# Questions to a helical face: a four-stranded binder on a TusA-family protein

Q: What chemical problem does this site pose?

A: The target is a bacterial sulfurtransferase TusA family protein, and the site is mostly the surface of its helices. Nonpolar side chains lie close to acids and bases there, so a binder has to offer grease and charge, each in the right place. The binder is a small protein that meets this surface with a sheet of four strands. No binding measurement stands behind these pages: the structures and the effects of every swap are computed.

Target sequence: MATAKPDWSCTHEFDGGEKECGELLLDLRLYFDPLEAGARVCVIANDPGAWIDLPAWCRVTGHRLLDKVHPFYLIEKKSI

Starting binder, the first working design: SKERMIREAERQLRRVFPDDPRLFRIYLRVFESLIRNSPVEIGEVIVEQIGDIVYFRPLTSDGDMMAADLNVRTGRVKATPRFARELAKAIAAN

Backbone model:
């Protein structure tokens, strides 16, 4: 049985589905670019590699990874 | 700096491939090329194995990712285009 979606206070949801590394993060960048600072996105990413990719993406972009329960990741759009 | 990123990639590759000098050299060459030649700065490098898959992640500072996933049991590699091109060159050179 898949992990149940956490009860997070999200302003947005991004369903990455089964997308892998490069494709997932490209689509995620395009989704995040127009968002306001502080937007909280529940990201769904089923690829096991997302456990590596999403925390790293947050580190290099400056977005904040607030919580994760694979395949769900709570990411806050950086303020600057 | 690029030199620091290359040293970090080397450290992580040696950790994952301690007994496979050919794979170590191939992927180190890929990371060296990507780090030196990427139009966007690479701000972090990750080489990590989870189960049968080794993940290679030279991460650009804007969040675009050059990437590859190597299945060490089957030898199959799935990679993004730029990574795949550099990998093919590194394989041909070794």
């Amino acid at each position: 049985m898949a992990t149940a979606k956490p009860d997070w206070s999200c302003t947005h949801e991004f369903d990455g589905g089964e997308k892998e590394c490069g494709e997932l993060l490209l689509d995620l960048r395009l989704y995040f670019d127009p968002l306001e600072a502080g937007a909280r996105v529940c990201v769904i990413a089923n690829d096991p590699g997302a456990w590596i990719d999403l925390p790293a993406w947050c580190r290099v972009t400056g977005h904040r990874l607030l919580d994760k329960v694979h395949p769900f990741y709570l990411i806050e759009k950086k303020s600057i | 700096s690029k030199e620091r990123m290359i040293r970090e990639a080397e450290r992580q590759l040696r950790r994952v491939f301690p007994d496979d000098p050919r794979l170590f050299r191939i992927y180190l060459r890929v990371f060296e090329s990507l780090i030196r030649n990427s139009p966007v700065e690479i701000g972090e490098v990750i080489v990590e194995q989870i189960g049968d898959i080794v993940y290679f992640r030279p991460l650009t500072s804007d969040g675009d990712m050059m990437a590859a996933d190597l299945n060490v049991r089957t030898g199959r590699v799935k990679a993004t285009p730029r990574f795949a091109r550099e990998l093919a060159k590194a394989i041909a050179a070794n």

## R76->E

Q: Is the R76->E mutant, changed on strand 4, an improvement over the working design for binding the target?

A: No, it's predicted to be on par, and the working design stays. The binder's R76 has no steady partner on the target, and E76 finds none either. Reversing a charge probably matters little where nothing on the target is near enough to feel it.

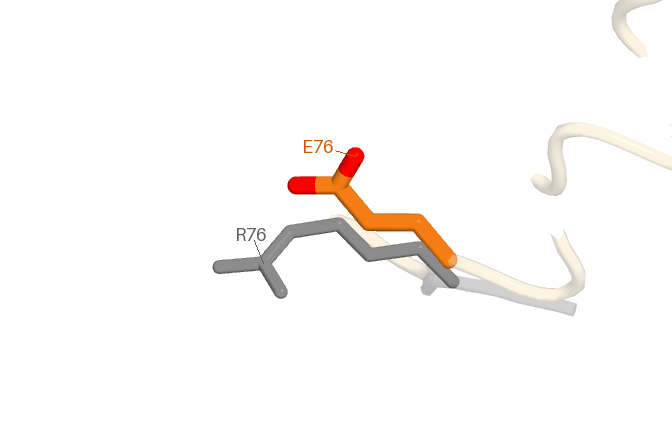
Close-up of R76->E, old side chain gray and new one orange; no target residue is close enough to be drawn. Dashes in these pictures mark polar contacts in a single prediction; the text follows the consensus of the predictions, so the two can differ.

## M65->V, L70->I and K78->R

Q: Would you kindly tell me whether the mutant with M65->V and L70->I on strand 3 and K78->R on strand 4 is a gain or a loss for binding?

A: Seemingly neither; the prediction is a wash, and the working design stays. M65 rests against the target's L25, and V65 reaches both C21 and L25. K78 pairs with the target's E20, while R78 pairs with E20 and D47. Position 70 has no steady contact before or after. The binder's D69 also no longer crowds E20, a clash of like charges. These look like small gains, yet the ranking doesn't move, and the contacts don't say why.

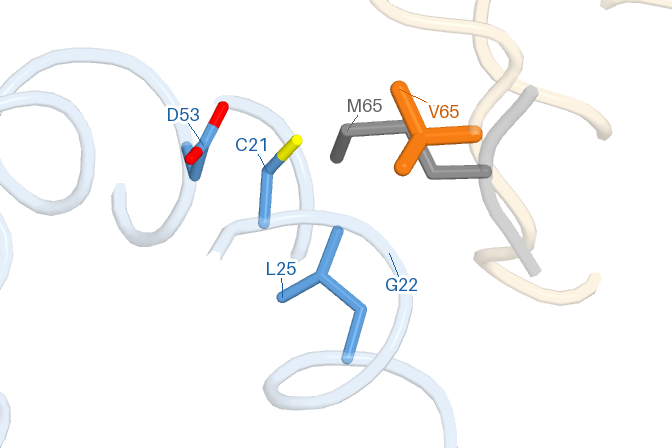
Close-up of M65->V, with the target's C21, G22, L25 and D53.

## E48->A and R57->N

Q: May I ask whether the mutant with E48->A on strand 1 and R57->N on strand 2 binds the target less or more avidly than the working design?

A: Less avidly, by prediction, so the working design stays. Before the swaps, E48 lies along the target's I52, and R57 both touches D53 and forms a salt bridge with it. The mutant's binding pose can't be modelled with confidence, so its new contacts are unknown. Asparagine carries no charge to answer D53, which may be part of the trouble, but the two swaps can't be separated.

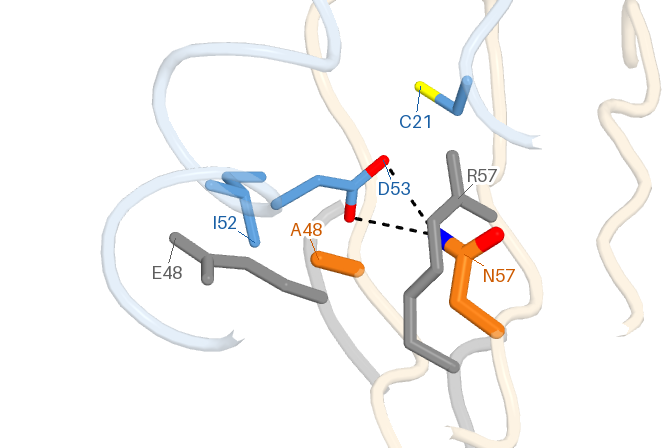
Close-up of R57->N and E48->A, with the target's C21, I52 and D53.

## Y55->P

Q: Evaluate the effect of Y55->P, on strand 2, on the affinity of the binder for the target.

A: Affinity is predicted to decrease, and the working design stays. Y55 lays its side chain over the target's G49 and I52. With P55 the model no longer settles on a trustworthy pose. Proline lacks the broad aromatic ring that covers those two residues, and this is the likely cost.

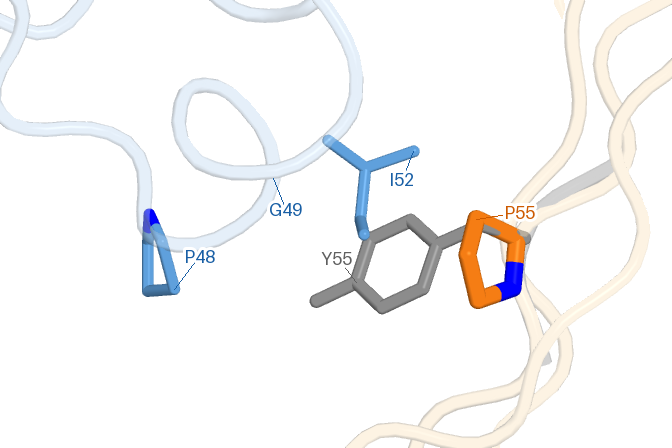
Close-up of Y55->P, with the target's P48, G49 and I52.

## E48->Q and R57->E

Q: Is binding lost with E48->Q on strand 1 and R57->E on strand 2?

A: Yes, binding is predicted to decline, and the working design stays. The starting contacts are again E48 against I52 and R57 paired with D53, and again the mutant has no reliable pose. E57 would set a negative charge where the target already has one, so repulsion is a fair inference. Q48 arrives at the same time, and its share is unknown.

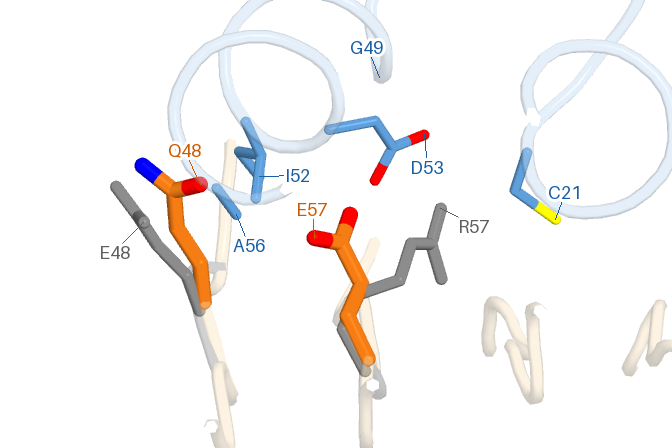
Close-up of R57->E and E48->Q, laid onto the earlier design's pose, with the target's C21, G49, I52, D53 and A56.

## K78->H

Q: Could K78->H, on strand 4, boost the avidity of the binder for the target?

A: No, binding likely stays level in the prediction, and the working design stays. K78 holds the target's E20 through a salt bridge; H78 keeps hold of the same residue through a hydrogen bond. A polar partner for E20 seems to be enough here, whether or not it is a full salt bridge.

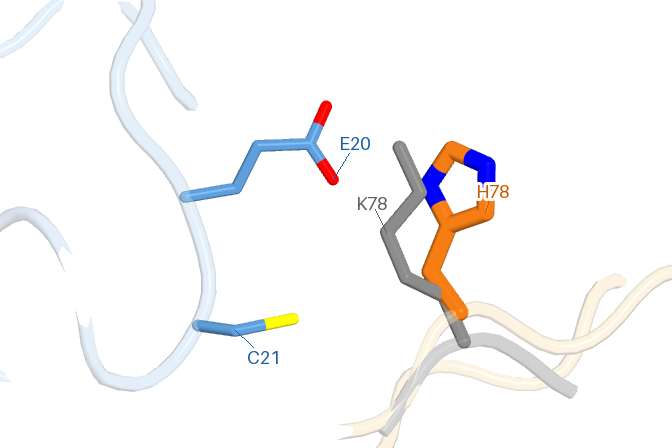
Close-up of K78->H, with the target's E20 and C21.

## E48->L and G63->M

Q: Is the mutant with E48->L on strand 1 and G63->M on strand 3 an improvement over the working design for binding the target?

A: Yes, a predicted improvement, and this mutant becomes the working design. L48 stays against the target's I52, where E48 was. M63 now leans on W57 and V60, while G63 made only slight contact with that area. An uncharged, greasy side chain should suit I52 better than glutamate does. The swaps come as a pair, though, so neither can claim the gain yet.

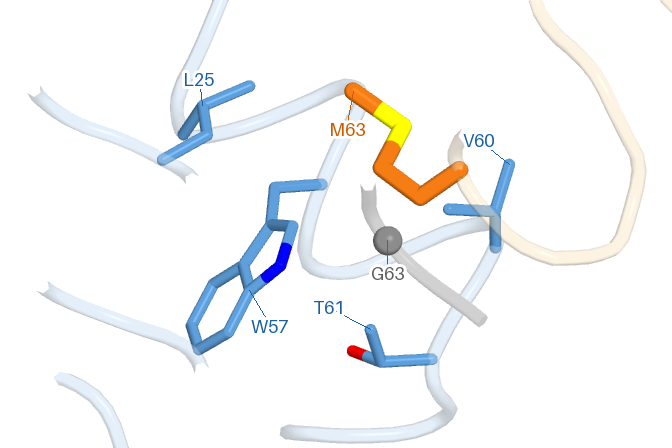
Close-up of G63->M, with the target's L25, W57, V60 and T61.

## I50->S

Q: Would you kindly tell me whether the I50->S mutant, changed on strand 1, is a gain or a loss for binding?

A: Seemingly a loss, and a large one by prediction; the working design stays. I50 presses against the target's I52, nonpolar on nonpolar. With S50 the model finds no dependable way to dock the binder. Serine is small and polar, so it probably can't replace that greasy contact.

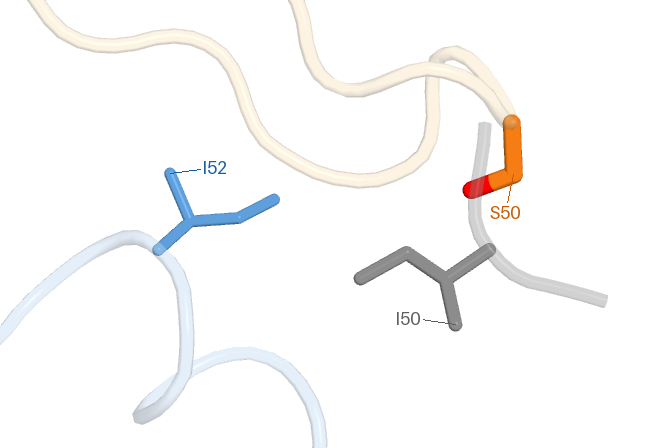
Close-up of I50->S, laid onto the earlier design's pose, with the target's I52.

## I50->P

Q: May I ask whether the I50->P mutant, changed at that same place on strand 1, binds the target less or more avidly than the working design?

A: Far less avidly, the prediction says, and the working design stays. The contact at stake is again I50 against I52, and again the mutant's pose can't be trusted. Proline is nonpolar, so polarity can't be the whole story at this position. Its rigid ring fits poorly in a strand, which may be the reason here.

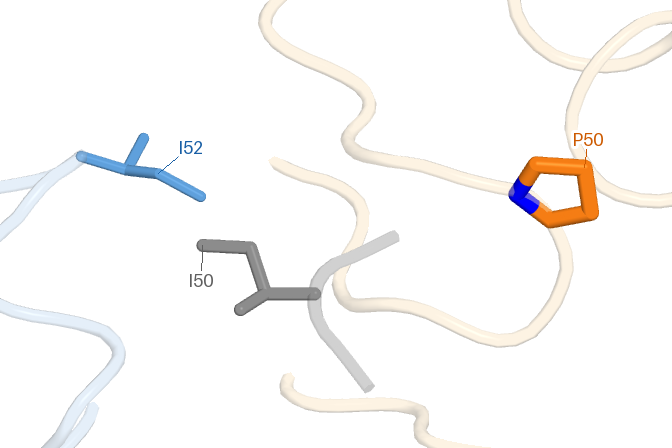
Close-up of I50->P, laid onto the earlier design's pose, with the target's I52.

## I46->S, R57->A and A67->F

Q: Evaluate the effect of I46->S on strand 1, R57->A on strand 2 and A67->F on strand 3 on the affinity of the binder for the target.

A: Affinity is predicted to fall sharply, and the working design stays. I46 sits against the target's I52, R57 pairs with D53, and A67 only grazes C21. No confident arrangement survives the three swaps. Losing the positive charge opposite D53 is a plausible part of the damage, but the blame can't be divided among them.

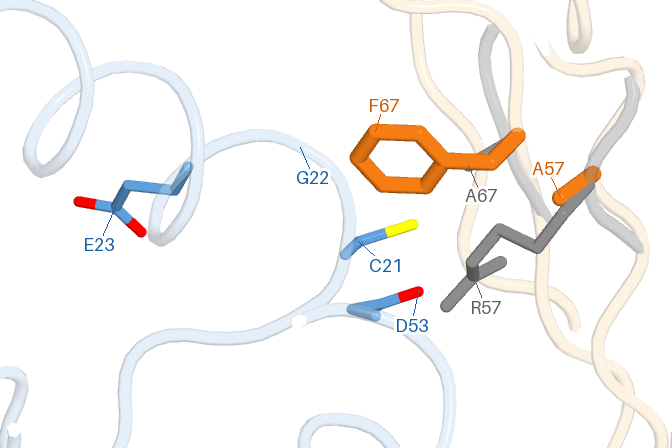
Close-up of A67->F and R57->A, laid onto the earlier design's pose, with the target's C21, G22, E23 and D53.

## L48->V, P58->I and M65->L

Q: Is binding lost with L48->V on strand 1, P58->I on strand 2 and M65->L on strand 3?

A: No, it's predicted to be gained, and this mutant becomes the working design. V48 keeps the contact with the target's I52. L65 meets C21 and L25, where M65 lay against G22. Position 58 touches nothing steadily in either version. L59 newly reaches V60, and D69 no longer sits close to E20. Leucine's nonpolar side chain plausibly suits L25, but the three swaps share the credit.

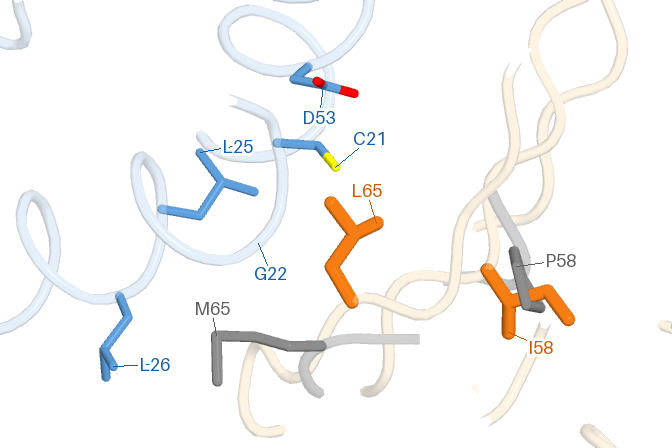
Close-up of M65->L and P58->I, with the target's C21, G22, L25, L26 and D53.

## I50->P, now beside V48

Q: Could I50->P, on strand 1 of the newer working design, boost the avidity of the binder for the target?

A: No, it likely reduces binding, and by a wide margin in the prediction; the working design stays. This time the mutant has a readable pose. P50 gives up I52 and rests on the target's W51, and Y55 touches W51 too. Contact with a large aromatic residue evidently doesn't make up for what is lost, and proline's poor fit in a strand remains a likely cause.

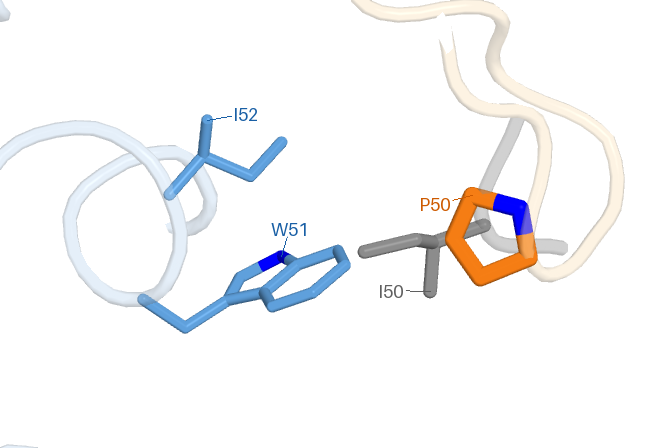
Close-up of I50->P, with the target's W51 and I52.

## E44->D, L59->E and L65->A

Q: Is the mutant with E44->D on strand 1, L59->E on strand 2 and L65->A on strand 3 an improvement over the working design for binding the target?

A: No, it's predicted to be a big step backward, and the working design stays. E44 forms a salt bridge with the target's R59, L59 covers A56 and V60, and L65 meets C21 and L25. The mutant gives no believable pose. A charge at 59, facing nonpolar A56 and V60, is a likely offender, though the other two swaps may contribute.

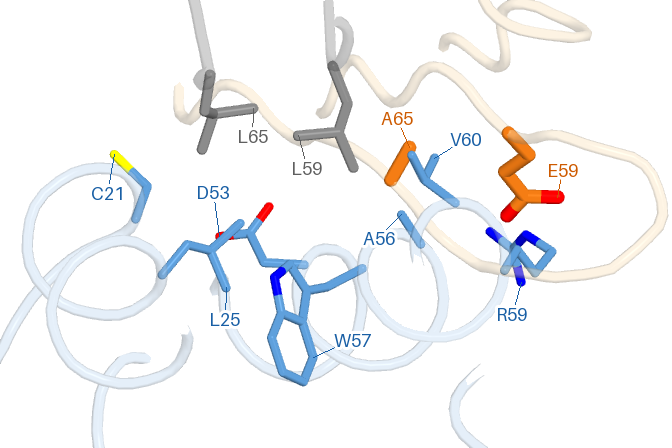
Close-up of L65->A and L59->E, laid onto the earlier design's pose, with the target's C21, L25, D53, A56, W57, R59 and V60.

## Y55->S

Q: Would you kindly tell me whether the Y55->S mutant, changed on strand 2, is a gain or a loss for binding?

A: Seemingly a loss, by prediction, and the working design stays. Y55 covers the target's G49 and I52, while S55 is left with a faint touch on I52. K78 also loses its close packing against E20. Serine is too small to cover what the tyrosine ring covers, which probably explains the drop.

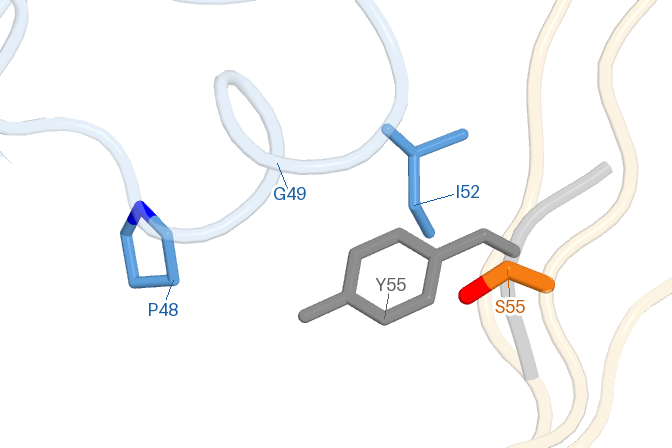
Close-up of Y55->S, with the target's P48, G49 and I52.

## G43->T and A67->P

Q: May I ask whether the mutant with G43->T on strand 1 and A67->P on strand 3 binds the target less or more avidly than the working design?

A: Less avidly, by prediction, and the working design stays. T43 brushes the target's V60 as lightly as G43 does, and P67 makes firmer contact with C21. Elsewhere, R57 loses its packing on D53, and the backbone of D62 loses a hydrogen bond to R29. Proline may disturb strand 3, but with two swaps made together that remains a guess.

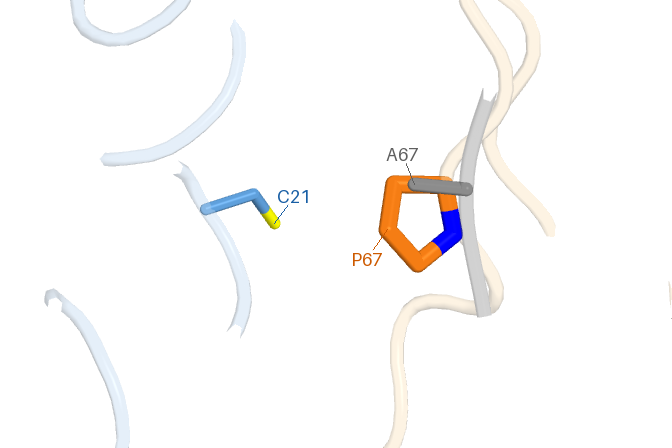
Close-up of A67->P, with the target's C21.

## G43->A

Q: Evaluate the effect of G43->A, on strand 1, on the affinity of the binder for the target.

A: No discernible effect on affinity is predicted, and the working design stays. A43 sits more firmly against the target's V60 than G43 does, while D62 again loses its backbone hydrogen bond to R29. The small nonpolar contact may offset that loss.

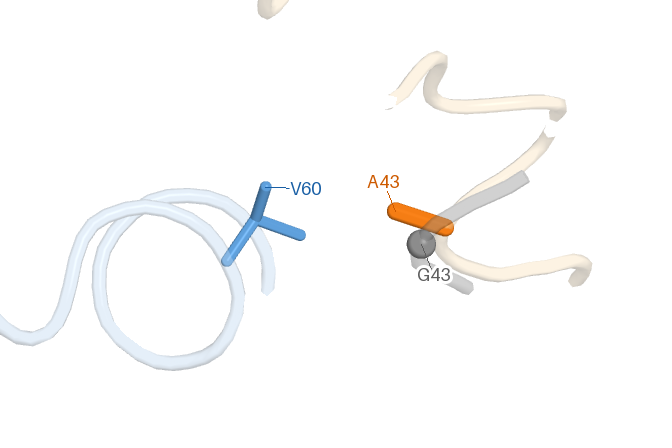
Close-up of G43->A, with the target's V60.

## R57->Y and L59->F

Q: Is binding lost with R57->Y and L59->F, both on strand 2?

A: Yes, binding is predicted to decline steeply, and the working design stays. R57 pairs with the target's D53, and L59 rests on A56 and V60. The mutant's pose is too uncertain to read. Y57 has no positive charge for D53, a likely weakness, while F59 is still nonpolar but bulkier. Which swap does more harm is unresolved.

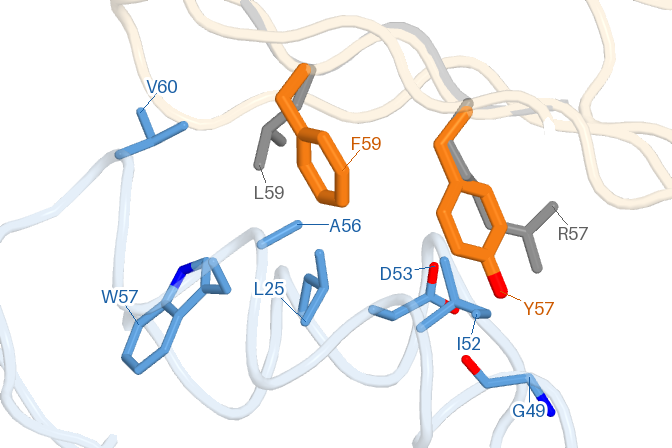
Close-up of R57->Y and L59->F, laid onto the earlier design's pose, with the target's L25, G49, I52, D53, A56, W57 and V60.

## M63->G

Q: Could M63->G, on strand 3, boost the avidity of the binder for the target?

A: Yes, it likely boosts binding, and the predicted gain is large; this mutant becomes the working design. M63 leans on the target's V60 and T61, and G63 keeps only light contact there. In return, L59 now reaches W57 and D64 forms a salt bridge with R29, although D62 loses its backbone hydrogen bond to R29. Removing a bulky side chain probably makes room for these neighbors. The swap is made alone, so the gain belongs to it, in this setting.

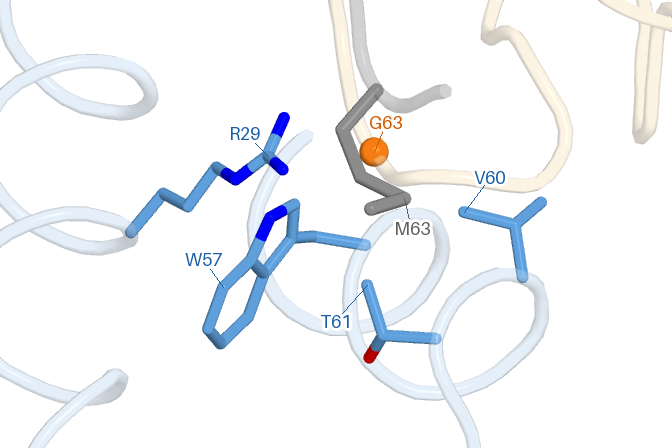
Close-up of M63->G, with the target's R29, W57, V60 and T61.

## The best design

Q: Which design stands highest at the end?

A: The last mutant does, and it is predicted to be far better than the starting binder. It differs from the start at three positions: V48, I58 and L65. Position 63 is glycine again, as it was at first.

Final binder: SKERMIREAERQLRRVFPDDPRLFRIYLRVFESLIRNSPVEIGEVIVVQIGDIVYFRILTSDGDLMAADLNVRTGRVKATPRFARELAKAIAAN

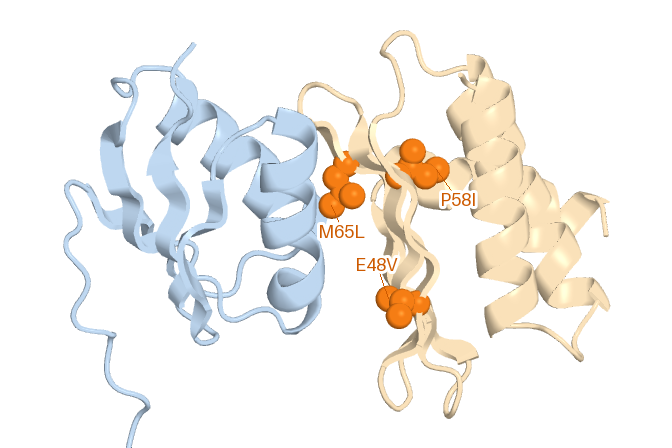
The whole final complex, target pale blue and binder pale orange, with the side chains that differ from the start as orange spheres.

## What this target wants from a binder

Q: Which positions carry the interface, and what should each one offer?

A: The predictions favor a nonpolar center built around the target's I52. I50 is the clearest case: serine and proline both cost a great deal there, so keep isoleucine. Position 48 does well as leucine or valine, each time alongside other swaps, and I46 lies against I52 as well. Y55 should stay a broad aromatic, since neither proline nor serine replaces it. Next to this patch, L59 covers A56, W57 and V60, and L65 covers C21 and L25. Leucine looks right at both, though every test there came with other changes.

Q: Where does charge belong?

A: It belongs opposite the target's own charges. R57 answers D53, and every mutant that lacks this arginine is predicted to be worse, always with a second swap in play. E44 pairs with R59, and D62 and D64 pair with R29 in the final model; the two aspartates were never swapped, so their value is inferred from contacts alone. E20 is less demanding: lysine and histidine at 78 come out level, and so does arginine within a group of swaps.

Q: What is best avoided?

A: The predictions advise against polar or strand-breaking residues at 50, acid opposite D53, and bulk at 63, where glycine lets its neighbors reach the target. Position 43 tolerates alanine. Position 76 tolerates a reversed charge, so effort is better spent elsewhere. A last caution is that more contact isn't always better: M63 touches more of the target than G63 does, yet the design without it is predicted to bind far better.